Editing a minibinder against the putative N-acetyltransferase YjcF

The target is the putative N-acetyltransferase YjcF from Bacteroidota, possibly one domain of it: MKVISEHFNPQLQKTIQLGIPETTDEWNAYYNIRYEVLRKPWNQPASSVHVEDDDTAIHFCLSNNNEIIGVCRLHYNSATEGQIRFLAIKKEWQHHQLGDILLSHAEELCVQHQATFLFLQARDNAVPFYLRNGYQVIEKTHLLFGKIQHFSMRKSLQV

The starting design is an 84-residue minibinder: MVDRLVREFQRARNLEEADRVMQQFYGLNDAELVEVLHRVVRFVRKVGDYDLYRLLERFIRRIAPSQPQEFQDHLLIELVGDSQ

This is the structural model for those sequences.
């Protein structure tokens, strides 16, 4: 993994690395988190973890002791708007503010790119996480798998 | 038919022309619709036009509920988004 930064988490008493997957095993673990967190609980196949535009997106992850534990993707919808997709933390690592690290990095990349907004489609139960990070709900959008209500959310990154 | 629609969308001079091309997408079968939408989404992201991107994203969200659940989910996963 190409390490970008390290973050000490006092609750876990662990050092968490933010970085980019490099090896085949790291990439397999990266996509397996999409499956385990976003697909498996809804009886969706492992093949649904990949999308066509993954090849051109920006990927990053969290690790601890060489274990990938969280993932996120960023792409740009326009010159002014970035979008994250597939932000996910391994179940046993959730609720320790690790998602904040991924989100903060996505925001930093957008600022470096001169994008003025960071956009996402949040699952219903994740809306409080994004609200606490300064995102605003724009609208109720789609129902994934017939069950998971989504809301579009956005944060202004200028200033 | 797909190639023609993609070229017409790419040559659209304004949002009204782009929308008129997208109205023809309703005549496509599932495979054609997915292919057309992937290609025009890729084009719009490359151009970087926010208004055009929003027009296209709204179109996708409009047609998805009228589709069978498996295809609806496919369109939403490929083209719209989902995050925990």
């Amino acid at each position: 993994m190409k390490v970008i930064s390290e973050h000490f988490n006092p609750q876990l008493q662990k050092t968490i690395q933010l970085g980019i997957p490099e090896t085949t095993d790291e990439w397999n673990a990266y996509y397996n988190i999409r499956y385990e967190v976003l697909r498996k609980p809804w009886n969706q196949p492992a093949s649904s973890v990949h999308v066509e535009d993954d090849d051109t997106a920006i990927h990053f992850c969290l690790s601890n002791n060489n274990e990938i534990i969280g993932v996120c993707r960023l792409h740009y919808n326009s010159a002014t708007e970035g979008q994250i997709r597939f932000l996910a933390i391994k179940k046993e690592w959730q609720h320790h503010q690790l998602g904040d690290i991924l989100l903060s990095h996505a925001e930093e990349l957008c600022v470096q790119h001169q994008a003025t907004f960071l956009f996402l489609q949040a699952r219903d139960n994740a809306v409080p996480f994004y609200l606490r990070n300064g995102y605003q709900v724009i609208e109720k959008t789609h129902l994934l798998f017939g069950k998971i209500q989504h809301f579009s959310m956005r944060k202004s990154l200028q200033v | 038919m797909v190639d023609r629609l993609v070229r017409e969308f790419q040559r659209a001079r304004n949002l009204e022309e782009a929308d008129r091309v997208m109205q023809q997408f309703y005549g496509l079968n599932d495979a054609e619709l997915v292919e057309v939408l992937h290609r025009v989404v890729r084009f719009v992201r490359k151009v970087g036009d926010y208004d055009l991107y929003r027009l296209l994203e709204r179109f996708i969200r409009r047609i998805a509920p009228s589709q069978p659940q498996e295809f609806q989910d496919h369109l939403l996963i490929e083209l719209v988004g989902d995050s925990q």

The site mixes charged and nonpolar surfaces. Binder helix 3 faces the target's acidic E52 and D53, helix 4 lies along strands bearing target N77, E81 and E139, and helix 5 rests against target L144 and F145. The binder's tail forms backbone hydrogen bonds with target F86, L87, Q121 and R123. All structures and effects here come from a prediction model, not measurement, and real binding may differ.

Trial 1. H38→R + Q84→F ranks worse than the start. In helix 3, arginine replaces a hydrogen bond to target E52 with a salt bridge. At the tail's tip, phenylalanine gives up contacts with target A88 and I89 to lie against L87, A126 and F129. Both exchanges look chemically reasonable, so the contacts do not explain the drop.

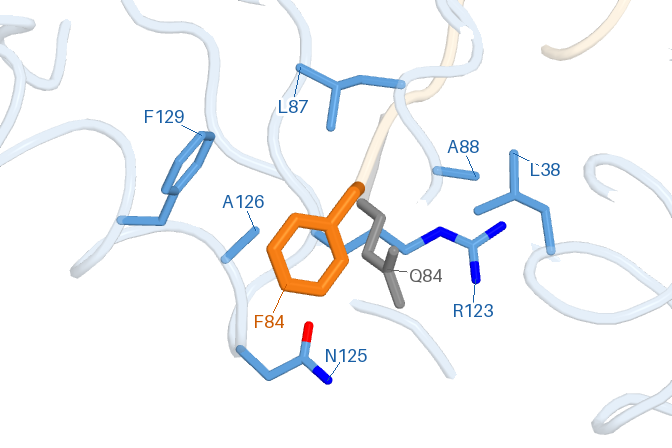
Q84→F near target L87, A126 and F129, with the old side chain gray, the new one orange and target residues blue. Throughout, dashed lines are the polar contacts of just the one model drawn; the text counts only contacts that most of the models share.

Trial 2. D49→G has a strongly negative predicted effect, and the binder can no longer be placed reliably. The aspartate, in the loop before helix 4, only grazes target S78. Glycine may loosen that loop and unsettle the helices it joins.

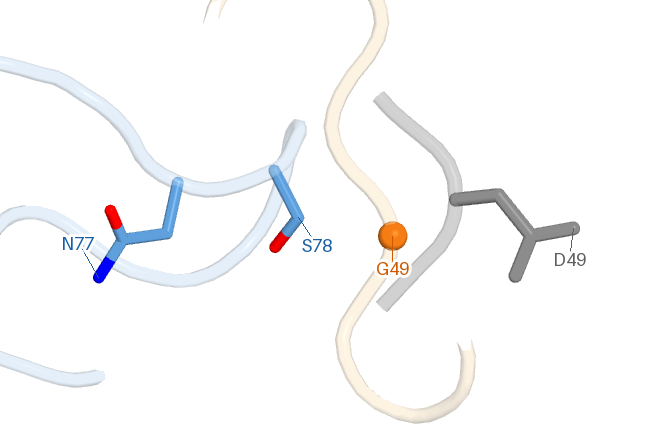
D49→G laid onto the earlier pose, near target N77 and S78.

Trial 3. With S83→T + Q84→F, predicted affinity rises, and both tail edits are carried forward. Threonine keeps serine's hydrogen bonds and, with its extra methyl group, now touches target R85, L120 and Y130. Phenylalanine again meets target L87, A126 and F129, and binder D82 gains a salt bridge to target R85. Fuller nonpolar packing probably helps, though neither edit can be credited alone.

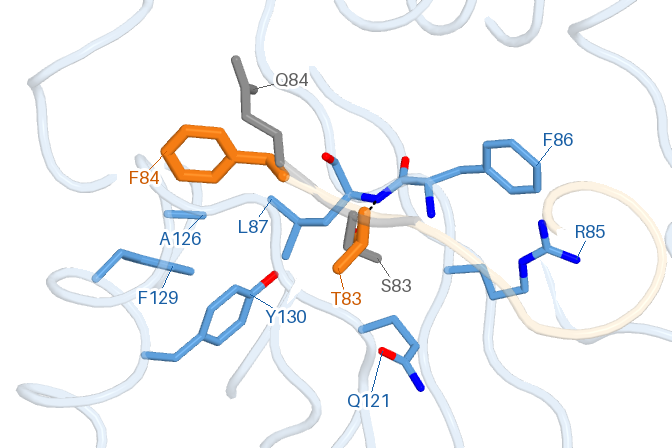
S83→T + Q84→F among target R85, L87, F129 and Y130.

Trial 4. Computed binding goes down sharply with R61→K + F84→H, leaving no dependable binding mode. In helix 4, R61 had paired with target E139, and lysine keeps that charge with less reach. Histidine is more polar than phenylalanine and may suit the patch around target L87 less well. Either edit could be responsible.

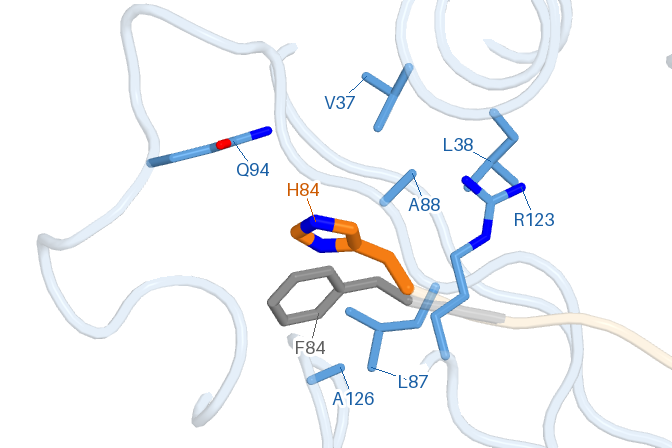
F84→H near target L87, R123 and A126.

Trial 5. R45→N + R61→S ranks far worse, and the model cannot settle on a complex. In helix 3, R45 had made a salt bridge with target D53 and a hydrogen bond to H75. Short, neutral side chains cannot reproduce either arginine's charge pairing, but their separate costs are unknown.

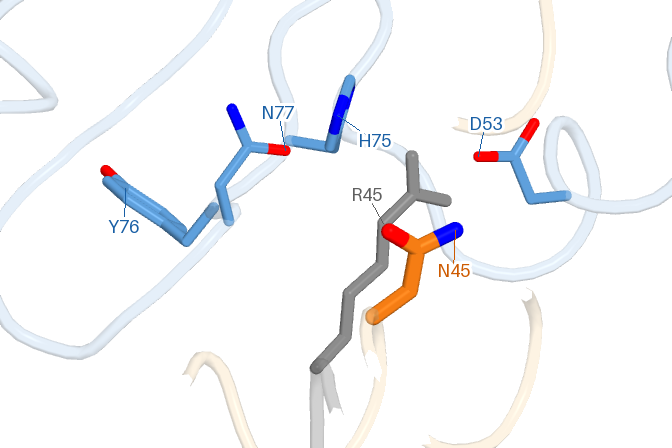
R45→N laid onto the earlier pose, near target D53, H75 and N77.

Trial 6. T83→F makes predicted affinity fall steeply, and the binder's position becomes uncertain. Threonine had fitted among target R85, L120 and Y130 while hydrogen bonding to the backbone of F86 and L87. Phenylalanine has no hydroxyl and is probably too large for the space.

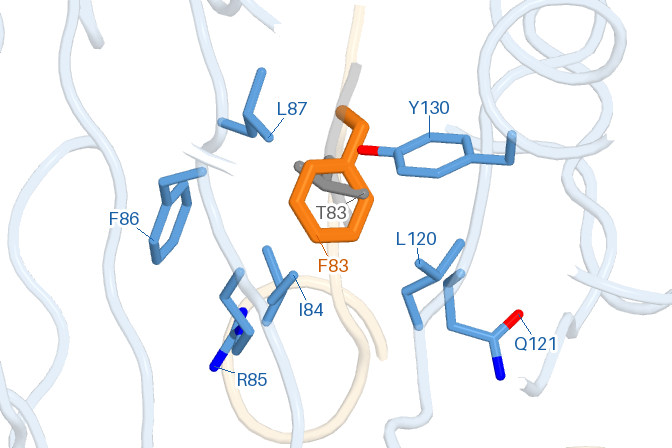
T83→F among target R85, F86, L120 and Y130.

Trial 7. For Q69→L + D73→Y, both in helix 5, the predicted effect is strongly negative, with no trustworthy arrangement of the chains. Q69 had only brushed the target around F145, whereas D73 had hydrogen bonded to that residue's backbone. Tyrosine may be unable to replace this short-range bond, although the leucine could also be at fault.

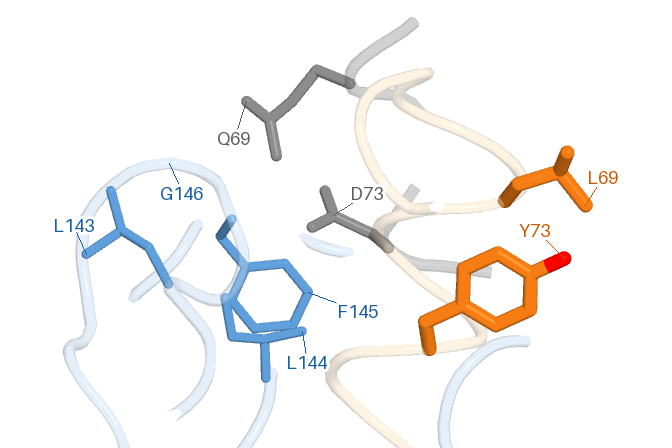
Q69→L + D73→Y laid onto the earlier pose, beside target L143 to G146.

Trial 8. H38→Y ranks far worse. Tyrosine still touches target E52 but lacks histidine's hydrogen bond to it, and binder I77 loses contact with target L144. The larger ring may shift the binder, but these modest changes do not fully explain so large a drop.

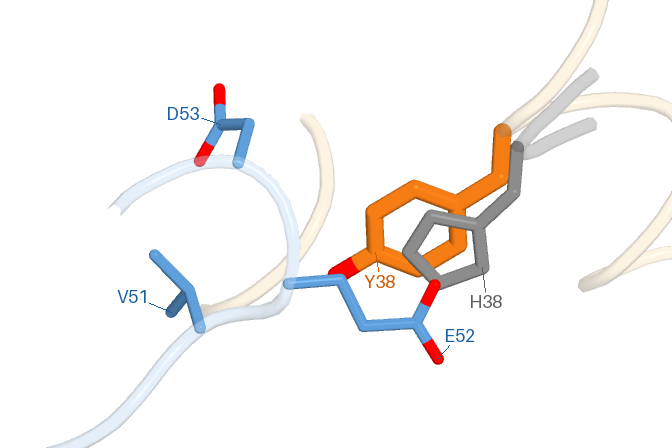
H38→Y beside target V51, E52 and D53.

Trial 9. Under R42→M + F84→K, computed binding goes far down and the model finds no convincing fit. Methionine cannot keep the salt bridge from helix 3 to target E52, and lysine puts a charge on the residue that had met target L87 and F129. Both are plausible costs.

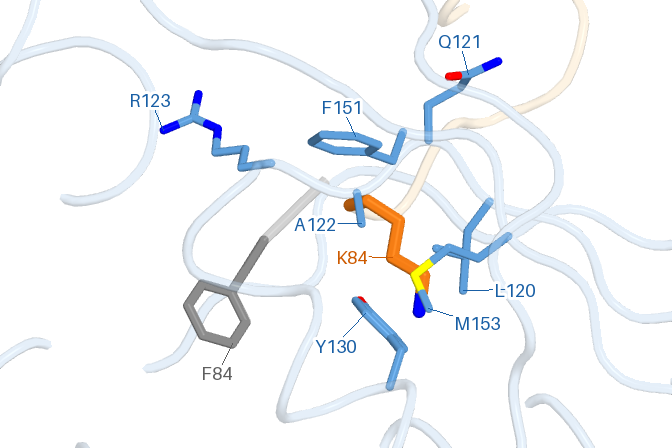
F84→K laid onto the earlier pose, near target L120, R123 and Y130.

Trial 10. V41→R has a positive predicted effect and joins the best design so far. Valine, in helix 3, had no lasting contact with the target, whereas arginine reaches target D53 and forms a salt bridge. A long side chain seems to suit this position, though the charge need not be the reason. The gain comes even as binder H38 loses its hydrogen bond to target E52.

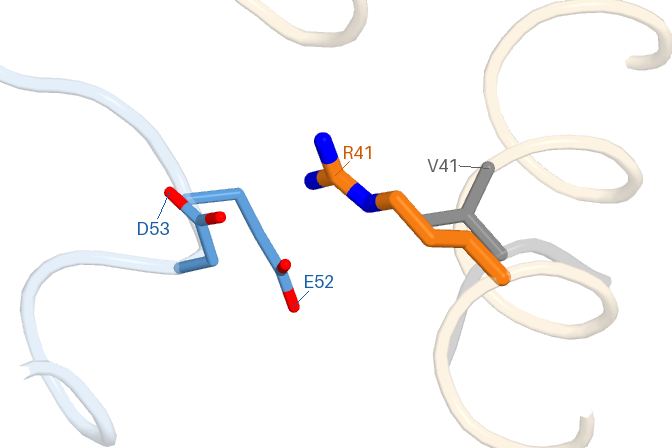
V41→R facing target E52 and D53.

Trial 11. Predicted affinity falls a long way with R41→I + T83→S. Isoleucine, branched like the original valine, loses touch with target D53. Serine still hydrogen bonds in the tail's pocket but gives up the packing against target L120 and Y130. Each edit undoes contacts gained earlier, so their shares cannot be separated.

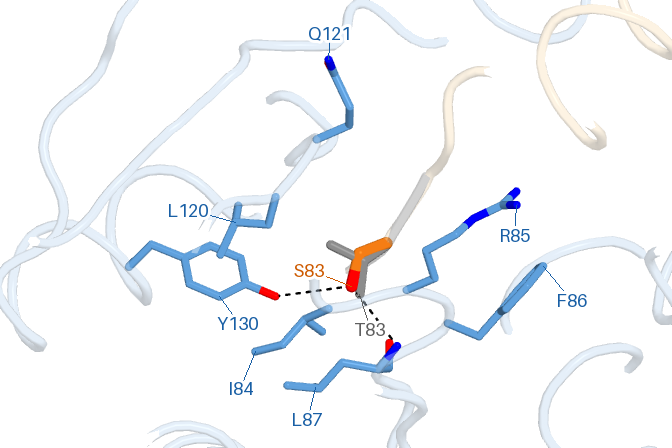
T83→S among target R85, L87, L120 and Y130.

Trial 12. R61→L ranks better and is kept. Helix 4 gives up this arginine's contacts with target E139 and T141, and leucine settles against target H142. Binder R54 takes over the pairing with E139. The surface here apparently welcomes a nonpolar side chain, and the earlier losses with lysine and serine, each alongside another edit, did not mean arginine was required.

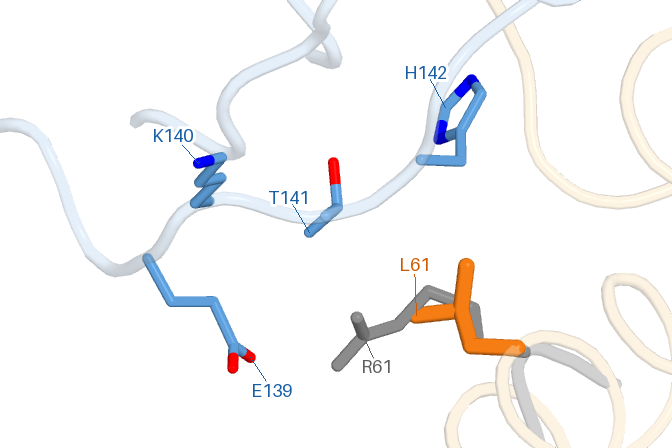
R61→L near target E139, T141 and H142.

Trial 13. R41→M leaves computed binding about level, so arginine stays. Methionine makes no lasting target contact, and binder R54 switches from target E139 to E81. The salt bridge to target D53 therefore looks dispensable in this design. Arginine and methionine may both suit the helix better than branched valine, which target contacts would not reveal.

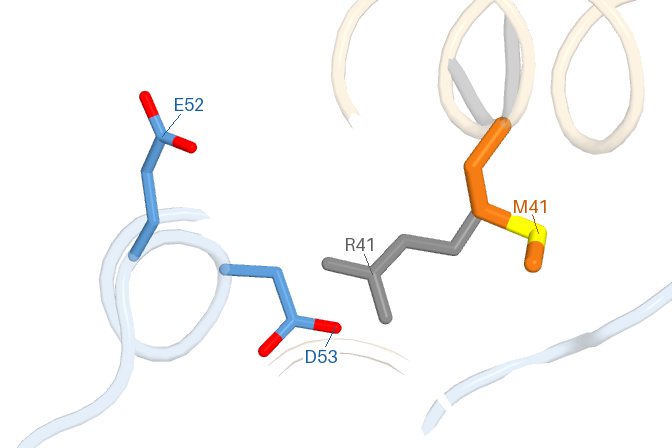
R41→M facing target E52 and D53.

Trial 14. The predicted effect of Q69→E + T83→Y is strongly negative, and no reliable complex emerges. Glutamate adds a charge at the rim of the interface near target F145. Tyrosine has a hydroxyl, but on a large ring that probably crowds threonine's pocket, consistent with the result for phenylalanine alone.

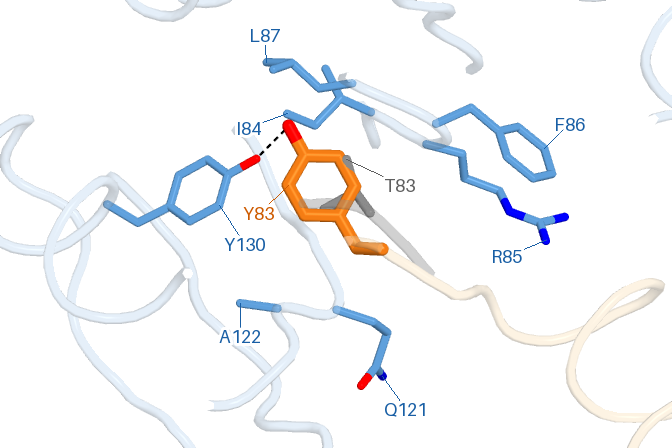
T83→Y among target R85, F86, Q121 and Y130.

Trial 15. T83→W + F84→N ranks far worse. Tryptophan lies against target L38 and F86, losing threonine's hydrogen bonds, and asparagine retains only a backbone bond to target Y130. Binder D82 also loses its salt bridge to target R123 and backbone bond to F86. Together the edits appear to pull the tail out of its seat.

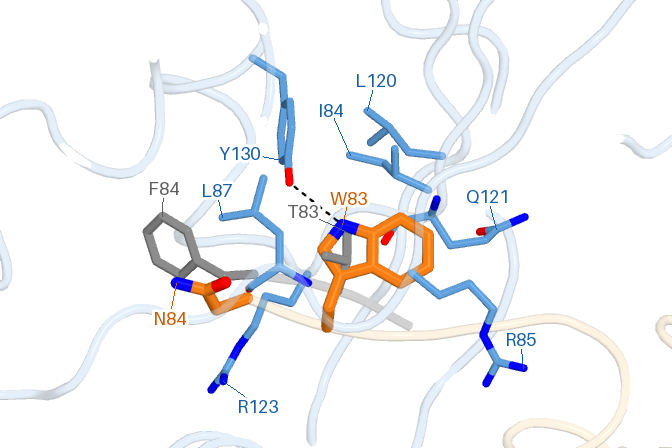
T83→W + F84→N near target R85, L87, R123 and Y130.

Trial 16. With D73→W, predicted affinity falls, and the edit is dropped. Tryptophan still touches target L144 and F145 but loses the hydrogen bond to the F145 backbone. Binder I77 also leaves target R39, and binder D82 parts from target R85. Despite its nonpolar neighbors, this position seems better served by a small hydrogen bond acceptor.

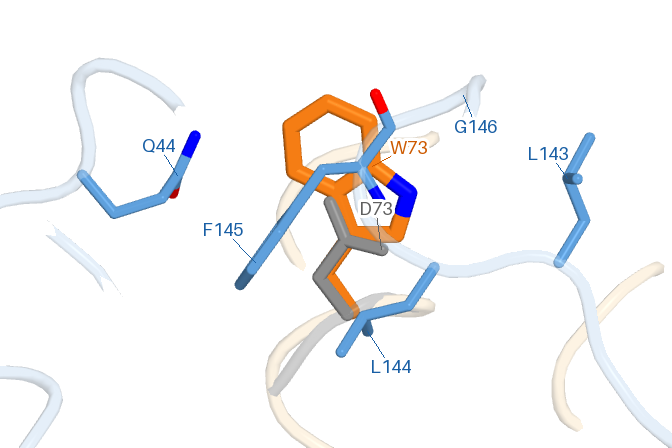
D73→W beside target L144, F145 and G146.

The best design overall comes from trial 12 and carries V41→R + R61→L + S83→T + Q84→F. It ranks far better than the start, and its interface is predicted with confidence.

Its sequence is: MVDRLVREFQRARNLEEADRVMQQFYGLNDAELVEVLHRVRRFVRKVGDYDLYRLLERFILRIAPSQPQEFQDHLLIELVGDTF

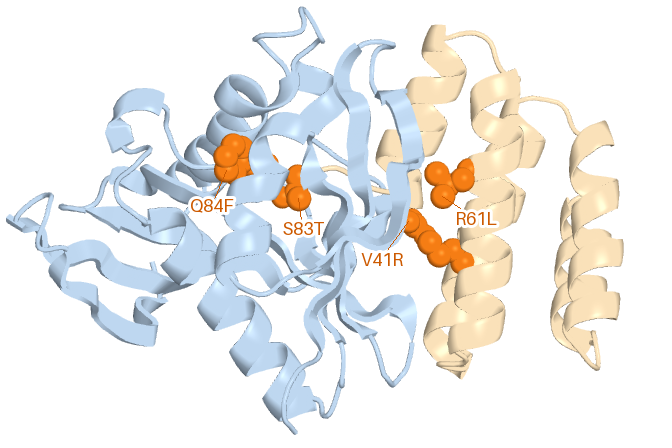
The final complex, with the target pale blue, the binder pale orange and side chains that differ from the start as orange spheres.

The predictions favor a binder whose tail sits snugly against the target's backbone. There, binder D82 pairs with target R39, R85 and R123, position 83 suits a small hydroxyl-bearing residue such as threonine, and phenylalanine at 84 covers target L87, A126 and F129. Every design with a ring at 83 does far worse, as does every design that swaps F84 for a polar residue, though those swaps always come with another edit.

Along the helices, the predictions favor histidine over tyrosine at binder position 38, a long side chain such as arginine or methionine at 41, and leucine at 61 against target H142. Binder R42 and R45 supply positive charge to target E52 and D53, although neither is tested alone. In helix 5, binder L76 and I77 provide nonpolar contact with target L144, while 73 does better as aspartate than as a bulky aromatic. Glycine at binder position 49 is also best avoided, even though that loop residue hardly meets the target.